Side-chain swaps in a nanobody against ClpS

The target is ClpS from Shinella, the adapter protein of the ATP-dependent Clp protease. Its site is a largely helical surface that mixes hydrophobic and charged side chains.

Target sequence: MSNGDTTLTPKTSTKPKLERPKLYKVLLVNDDYTPREFVVLVLKAVFRMAEETSYRVMMTAHKMGTCVVVICARDIAETKAKEATDLAKEAGYPLLFQTEPEE

Starting nanobody: QVQLQESGGGLVQPGGSLRLSCAASGFTLSFYLMSWVRQAPGEGREWVSSIIPDDDSTFYAKSVKGRFTIARDNVKNTLYLLMDSLKSDDTAVYYCAKYARTRYGSFMSWGQGTQVTVSS

Predicted structure:
Amino acid sequence: MSNGDTTLTPKTSTKPKLERPKLYKVLLVNDDYTPREFVVLVLKAVFRMAEETSYRVMMTAHKMGTCVVVICARDIAETKAKEATDLAKEAGYPLLFQTEPEE
Amino acid sequence: QVQLQESGGGLVQPGGSLRLSCAASGFTLSFYLMSWVRQAPGEGREWVSSIIPDDDSTFYAKSVKGRFTIARDNVKNTLYLLMDSLKSDDTAVYYCAKYARTRYGSFMSWGQGTQVTVSS
């Protein structure tokens, strides 16, 4: 009988993690200068958000300082945040959308 | 060539009405977010109103809501701003603006503007 396994090395029991693409939040940051109706416009136009949800997100950011708008892949999140921030800048407002990892 | 030509401004008394027009050429108005933006002397730009292409939703700054109406005529490829109950604070140059998205970011293209003056 021949069992060729003569090496007993402790095997790391760590399984490979099932990796999903790292997701990023897009955050609406409250400010005191941007009109509320303009915030809702941006949420609808850039993020395709339904009107009722857009008002809720805007009001949450007003109350809490920020609100999550969407969670998606990093490059999509960064592109959408920049598009929304640039739209506001062109209209003369300091409205800011930021990204951060969803951890 | 993308062009936006604003017209219909003028001198009116407080409480008066005007209709501004923005004739668009080189693109189809109804496919884009269109806005009216105004600038009073010595002031920064102020967003006035927008219309969204997806569902034709309209949006207004608090200072003009209930007095101004944005409208789009897709046959004439023309954007309108119907202004009622005008106040001295509405005195500004009014610009029609097209929102555009590129790989480098977002920007507004706008025309030469039309002057609205509200004085007694």
């Amino acid at each position: 009988m021949s069992n060729g396994d003569t090496t007993l090395t402790p095997k790391t029991s760590t399984k490979p993690k099932l990796e999903r693409p790292k997701l990023y939040k897009v955050l609406l940051v409250n400010d005191d200068y941007t009109p509320r109706e303009f915030v809702v416009l941006v949420l609808k136009a850039v993020f395709r958000m339904a009107e009722e949800t857009s008002y809720r997100v805007m009001m949450t950011a007003h109350k809490m300082g920020t609100c999550v708008v969407v969670i998606c892949a990093r490059d999509i999140a960064e592109t959408k945040a920049k598009e929304a921030t640039d739209l506001a800048k062109e209209a003369g407002y300091p409205l800011l959308f930021q990204t951060e990892p969803e951890e | 060539q993308v062009q936006l030509q604003e017209s219909g401004g003028g001198l009116v008394q407080p409480g008066g009405s005007l209709r501004l027009s923005c004739a668009a050429s080189g693109f189809t108005l109804s496919f884009y977010l269109m806005s009216w933006v105004r600038q009073a002397p010595g002031e920064g730009r102020e967003w006035v109103s927008s219309i969204i292409p997806d569902d034709d939703s309209t949006f207004y700054a608090k200072s003009v809501k209930g007095r101004f109406t944005i409208a789009r005529d897709n046959v004439k490829n023309t954007l309108y701003l119907l202004m009622d109950s005008l106040k001295s604070d509405d005195t500004a140059v009014y610009y029609c603006a097209k929102y555009a998205r590129t790989r480098y970011g977002s920007f507004m293209s706008w025309g030469q503007g039309t002057q609205v003056t509200v004085s007694s």

All structures and binding effects here come from computation, so experiments might show something different. Residues are numbered sequentially along each chain, without antibody numbering.

At the start, the binder's CDR2 loop faces target Leu41, Lys44 and Arg48, while CDR3 meets target Glu83, Leu87 and Glu90. Each mutant is built on and compared with the reference, the best design so far.

1. Does the I52M mutant lose or gain affinity relative to the reference? Prediction: Neither gain nor loss. In CDR2, Ile52 rests against target Leu41, and the longer methionine also reaches target Lys44 and Ala45. The wider contact brings no clear advantage, so isoleucine stays.

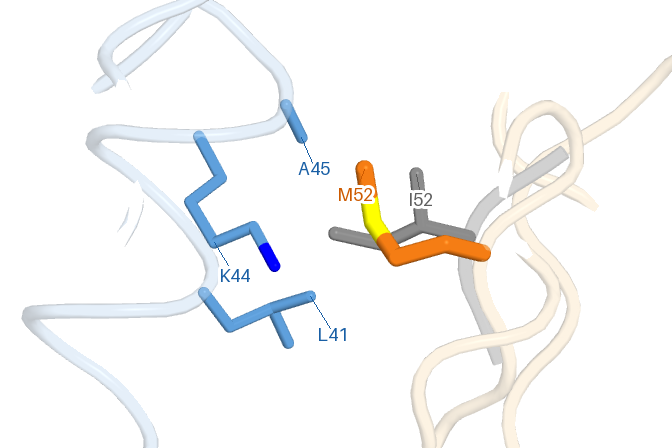
I52M beside target Leu41, Lys44 and Ala45, with the old side chain gray, the new one orange and target residues blue. Each close-up shows one of several predicted models, with close polar atoms joined by dashes; the text counts only contacts that most of the models share.

2. Briefly: S50R with D54Q, and binding? Prediction: The pair greatly impairs it and is dropped. In CDR2, Ser50 sits against target Leu41 and Asp54 forms a salt bridge with target Arg48. The mutant cannot be placed reliably. Arginine may crowd a hydrophobic spot, and glutamine lacks the bridging charge, but their effects cannot be separated.

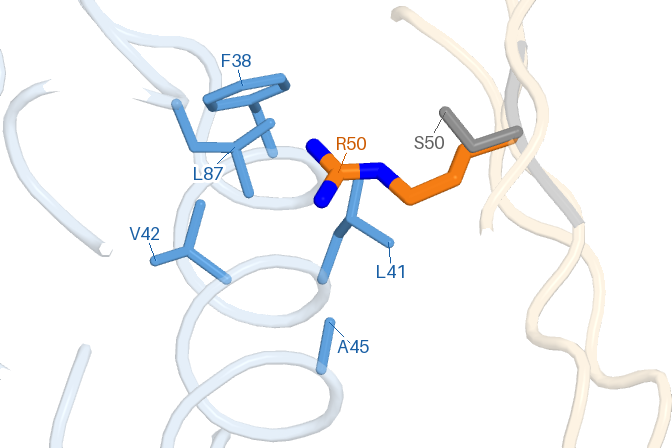
S50R, overlaid on the reference pose, with target Phe38, Leu41, Val42, Ala45 and Leu87.

3. What happens to binding when the binder carries L33W and D55Y? Prediction: Binding probably deteriorates. Leu33 in CDR1 touches target Leu87, and Asp55 in CDR2 pairs with target Lys44. How the mutant sits is uncertain. Tryptophan may be too bulky, though the tyrosine could also contribute. Neither swap is kept.

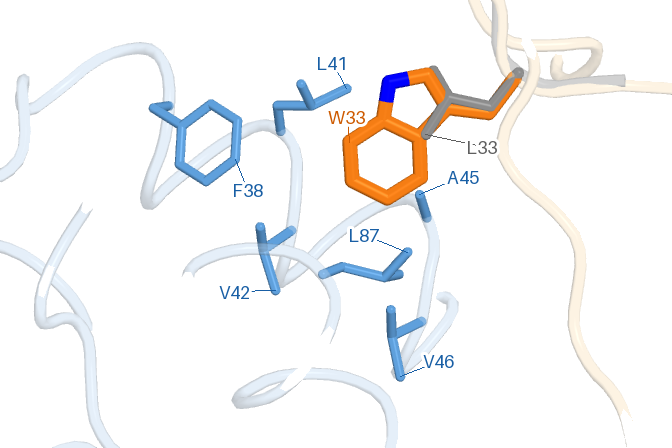
L33W among target Phe38, Leu41, Val42, Ala45, Val46 and Leu87.

4. How would you characterise the impact of M108L on the bound state? Prediction: Its stability is essentially unaltered. Met108 in CDR3 lies against target Glu90, as does leucine. The two nonpolar side chains seem interchangeable in this setting, and methionine stays.

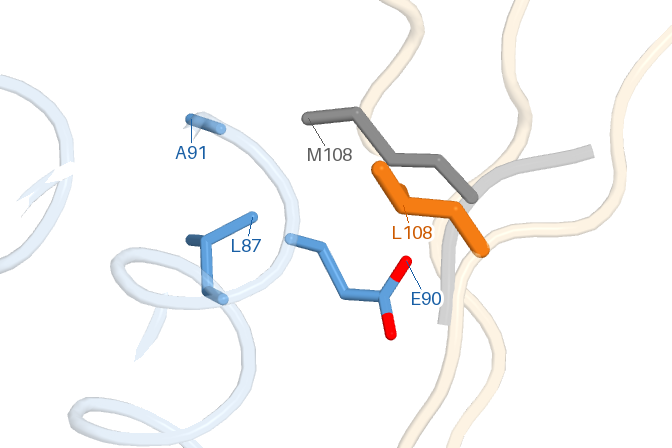
M108L near target Leu87, Glu90 and Ala91.

5. Could you tell whether R101Y loses or gains affinity? Prediction: Affinity stays about the same. Arg101 in CDR3 makes a salt bridge with target Glu83 but lies near the positive target Lys80. Tyrosine still touches Glu83 and hydrogen-bonds to the backbone of target Thr79. The new bond and relieved repulsion may offset the lost bridge. The reference stands.

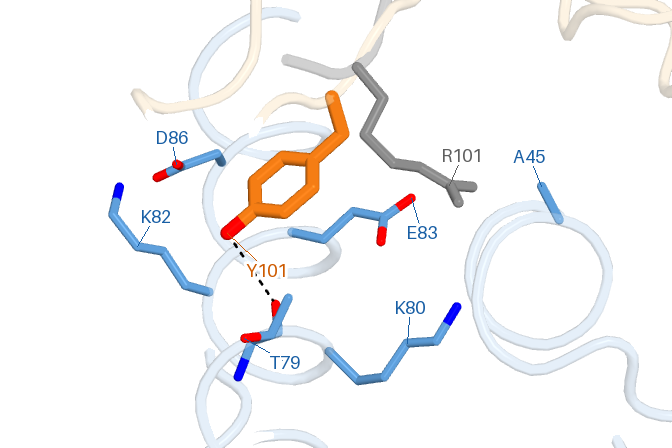
R101Y with target Thr79, Lys80, Glu83 and their neighbours.

6. In short: Y32F with D54E, and binding? Prediction: No appreciable effect. Neither ring at CDR1 position 32 keeps a lasting hold on the target, and glutamate at 54 preserves the bridge to target Arg48. The backbone of binder Trp47 loses a hydrogen bond to target Tyr93, without evident net cost. Both swaps are left behind.

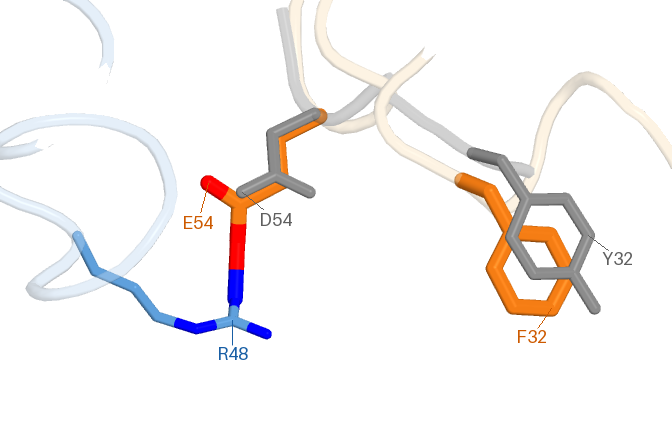
D54E and Y32F, shown with target Arg48.

7. What becomes of binding with D55Q? Prediction: It probably stays level. Neutral glutamine gives up the salt bridge to target Lys44 and finds no regular partner, while binder Leu33 loses touch with target Leu87. The bridge appears dispensable, as charge pairs exposed to water often are. Asp55 remains.

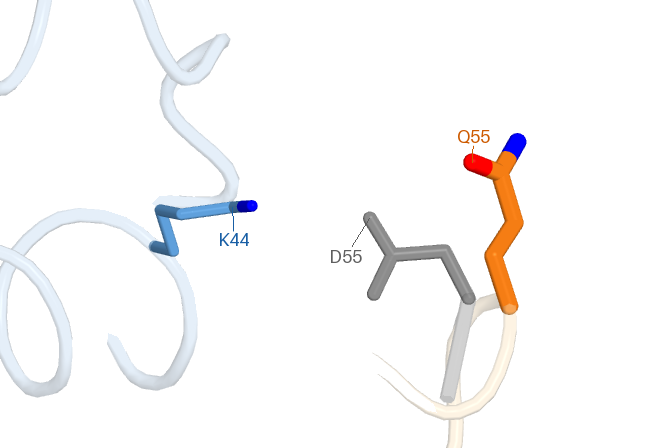
D55Q beside target Lys44.

8. How does S57A affect the bound state? Prediction: It is about as stable as before. Ser57 in CDR2 hydrogen-bonds to target Lys44, whereas alanine, lacking the hydroxyl, only grazes it. That bond seems to add little, and the reference is unchanged.

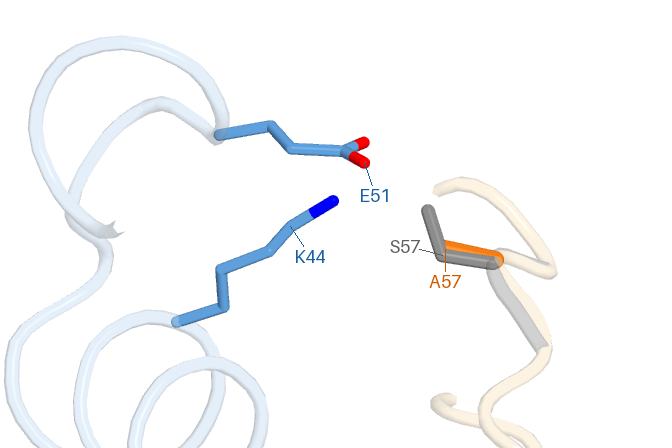
S57A near target Lys44 and Glu51.

9. Does D54E alone lose or gain affinity? Prediction: Neither. Glutamate is a carbon longer than aspartate but carries the same charge and makes the same bridge to target Arg48. The pairing apparently tolerates either length, and Asp54 stays.

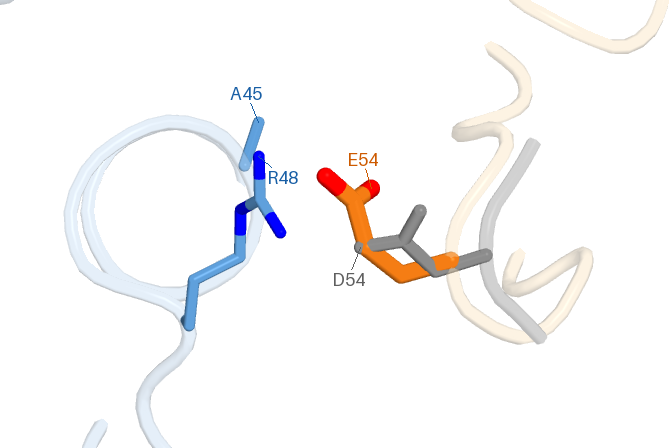
D54E with target Ala45 and Arg48.

10. Briefly: F59L and binding? Prediction: It improves greatly, and this mutant becomes the reference. At this CDR2 position, both phenylalanine and leucine nestle against target Val40, Leu41 and Lys44. Binder Ile52 now touches that lysine, binder Asp55 loses its bridge to it, and the backbone of binder Met108 gains a hydrogen bond to target Glu90. The smaller leucine may let the surfaces settle together better, though the contacts alone do not explain so large a change.

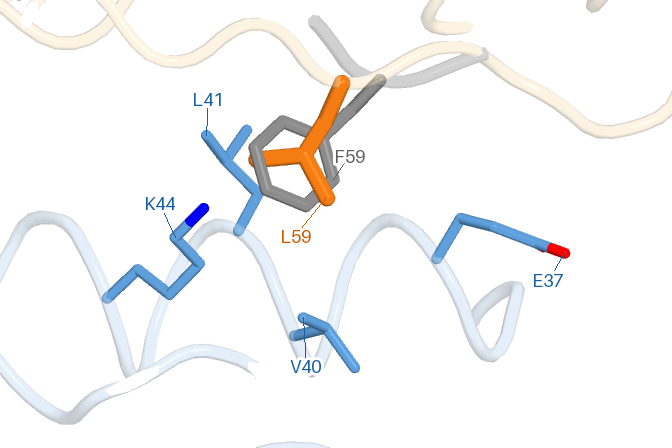
F59L against target Glu37, Val40, Leu41 and Lys44.

11. What happens to binding when the binder carries S106R? Prediction: It probably weakens, so serine stays. Ser106 in CDR3 lies against target Asp86 and hydrogen-bonds to it through its own backbone. Arginine loses these contacts and merely brushes target Glu90, and binder Met108 loses its backbone bond to that glutamate. A small residue may be needed to keep the loop close.

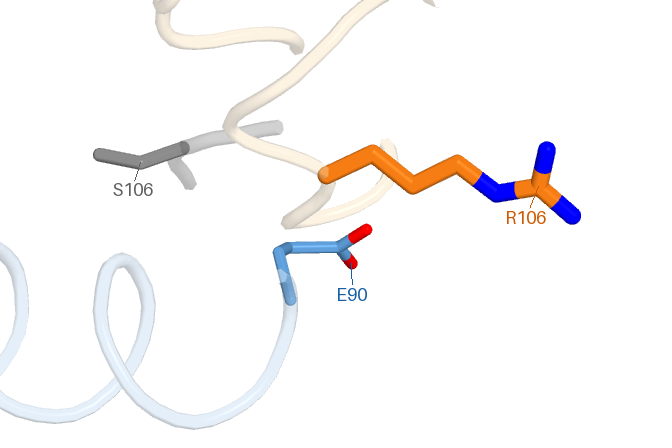
S106R near target Glu90, with the reference binder overlaid on the mutant's pose.

12. How would you describe the impact of Y99W on the bound state? Prediction: It is strongly stabilised, and the swap joins F59L in the reference. Tyr99 in CDR3 touches target Leu87 and hydrogen-bonds to the backbone of target Glu83. Tryptophan gives up that bond but spreads across target Glu83, Leu87 and Glu90. Its broader ring probably buries more of the helix, outweighing both the lost bond and the packing that binder Ser106 loses against target Asp86.

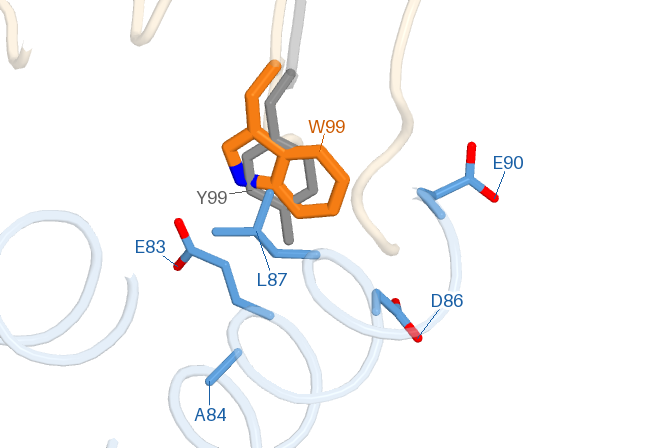
Y99W with target Glu83, Ala84, Asp86, Leu87 and Glu90.

13. Would you expect L33E with W99K to lose or gain affinity? Prediction: It loses a great deal and is discarded. Binder Leu33 touches target Ala45 and Leu87, and binder Trp99 also covers that leucine. No dependable arrangement emerges for the mutant. Burying charges on this hydrophobic patch is probably costly, though neither swap can be blamed alone.

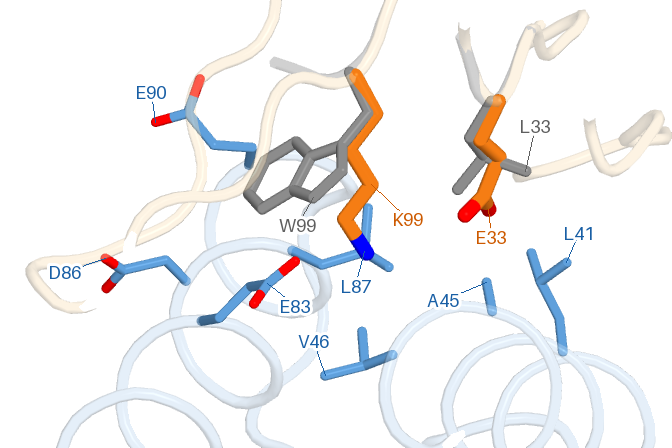
W99K and L33E, overlaid on the reference pose, with target residues including Ala45, Glu83, Leu87 and Glu90.

14. In short: Y32S with F107N, and binding? Prediction: The pair improves it, and both swaps enter the reference. Before and after, binder position 32 has no persistent target contact, and CDR3 position 107 only skims target Glu90. Both swaps replace an aromatic ring with a smaller polar group, but the contacts do not explain the gain or show which swap matters.

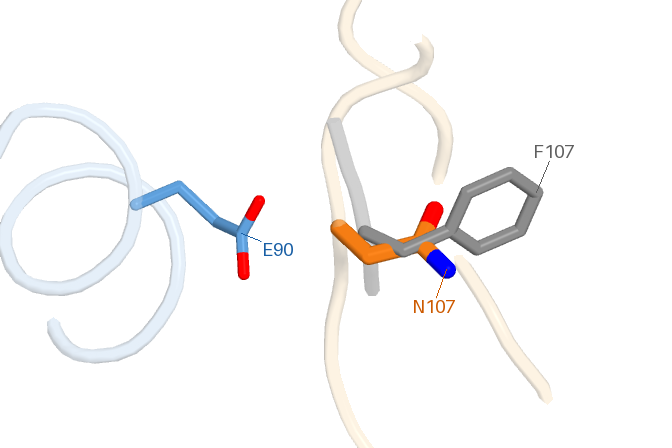
F107N beside target Glu90.

15. What happens to binding with W99F? Prediction: It probably deteriorates. In the current reference, Trp99 spans target Val46, Glu83 and Leu87, whereas phenylalanine reaches only Leu87. Ring size seems to matter beyond aromatic character alone, and tryptophan stays.

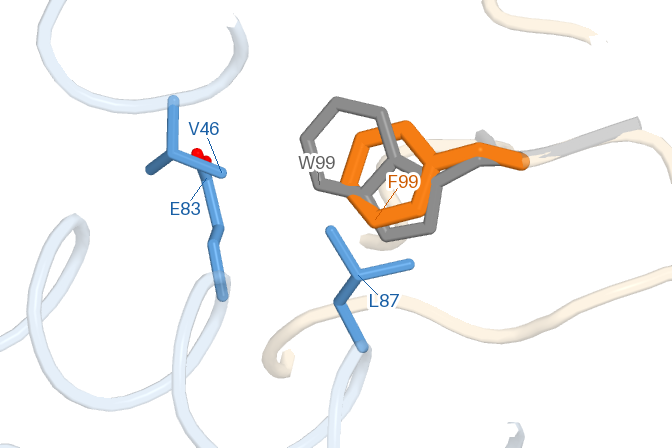
W99F with target Val46, Glu83 and Leu87.

16. What is the impact of M108D on the bound state? Prediction: It is severely destabilised. Binder Met108 rests on target Glu90 and bonds to it through its backbone. Aspartate keeps touching the glutamate but loses the bond and brings a negative charge beside it, making repulsion a likely cause. Binder Ser106 also loses its hold on target Glu83. Methionine is retained.

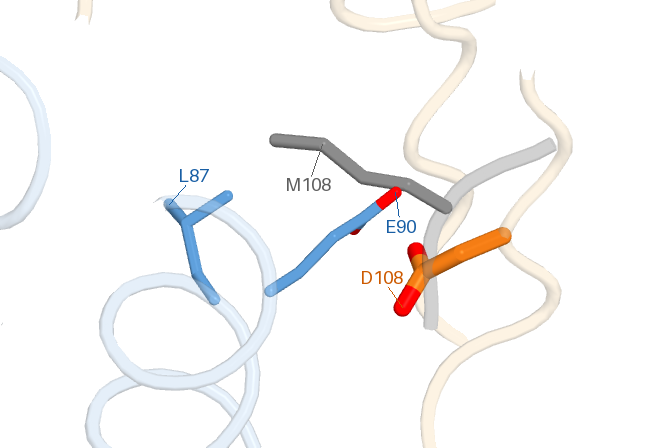
M108D near target Leu87 and Glu90.

17. Does the mutant with W99F and M108L lose or gain affinity? Prediction: It loses heavily, and the reference stands. Binder Phe99 touches target Glu83 and Leu87 but misses Val46. Binder Leu108 meets target Leu87, Glu90 and Ala91, yet lacks the backbone bond to Glu90. Binder Arg45 also parts from target Ala91, and binder Ser106 loses its bond to target Glu83. The drop exceeds that for W99F alone, suggesting that leucine carries a cost here. It was harmless in mutant 4, perhaps because that reference had no such backbone bond to lose.

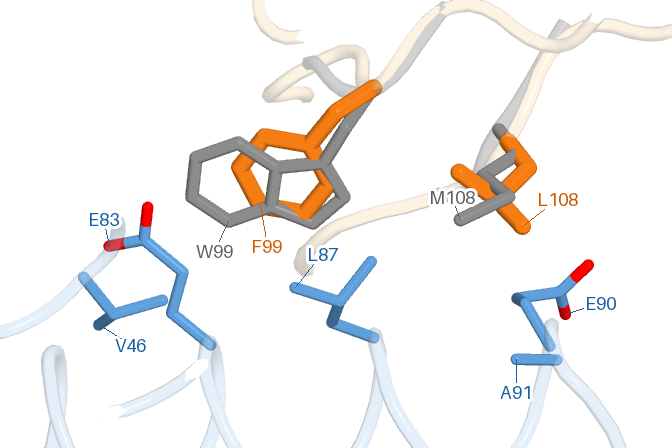
W99F and M108L with target Val46, Glu83, Leu87, Glu90 and Ala91.

The best design overall is mutant 14, which carries Y32S, F59L, Y99W and F107N. Its interface is modelled with confidence, and it is predicted to bind far better than the start.

Final sequence: QVQLQESGGGLVQPGGSLRLSCAASGFTLSFSLMSWVRQAPGEGREWVSSIIPDDDSTLYAKSVKGRFTIARDNVKNTLYLLMDSLKSDDTAVYYCAKWARTRYGSNMSWGQGTQVTVSS

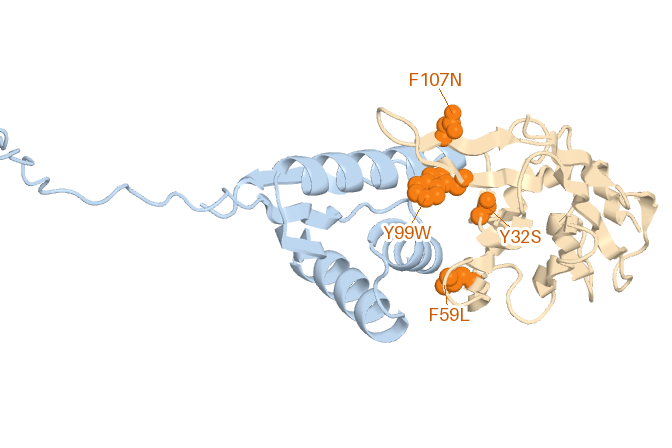
The whole final complex, with the target pale blue, the binder pale orange and side chains that differ from the start as orange spheres.

What does this target want from a binder? The predictions favor well-fitted hydrophobic side chains above all: leucine over phenylalanine at binder position 59, against target Val40, Leu41 and Lys44, and tryptophan over smaller rings at 99, across target Val46, Glu83 and Leu87. They also favor a small serine at binder position 106 and an uncharged methionine at 108, whose backbones bond to target Asp86 and Glu90 respectively. Binder Ser32 and Asn107 are favored as a pair, for reasons that remain unclear.

The binder's framework also shares the modelled interface, although no swap tests it: Trp47 lies on target Glu37, Phe38, Leu41 and Tyr93, while Arg45 and Trp110 hydrogen-bond to target Glu90. Binder positions 52, 55, 57 and 101 tolerate the single swaps tried, and either acidic residue serves at 54.

The predictions argue against a negative charge beside target Glu90, arginine at binder position 106 and a smaller ring at 99. Less certainly, because the evidence comes from paired swaps, they also favor keeping bulky or charged side chains out of binder positions 33 and 50, and charge out of 99, where the binder meets the target's hydrophobic patch.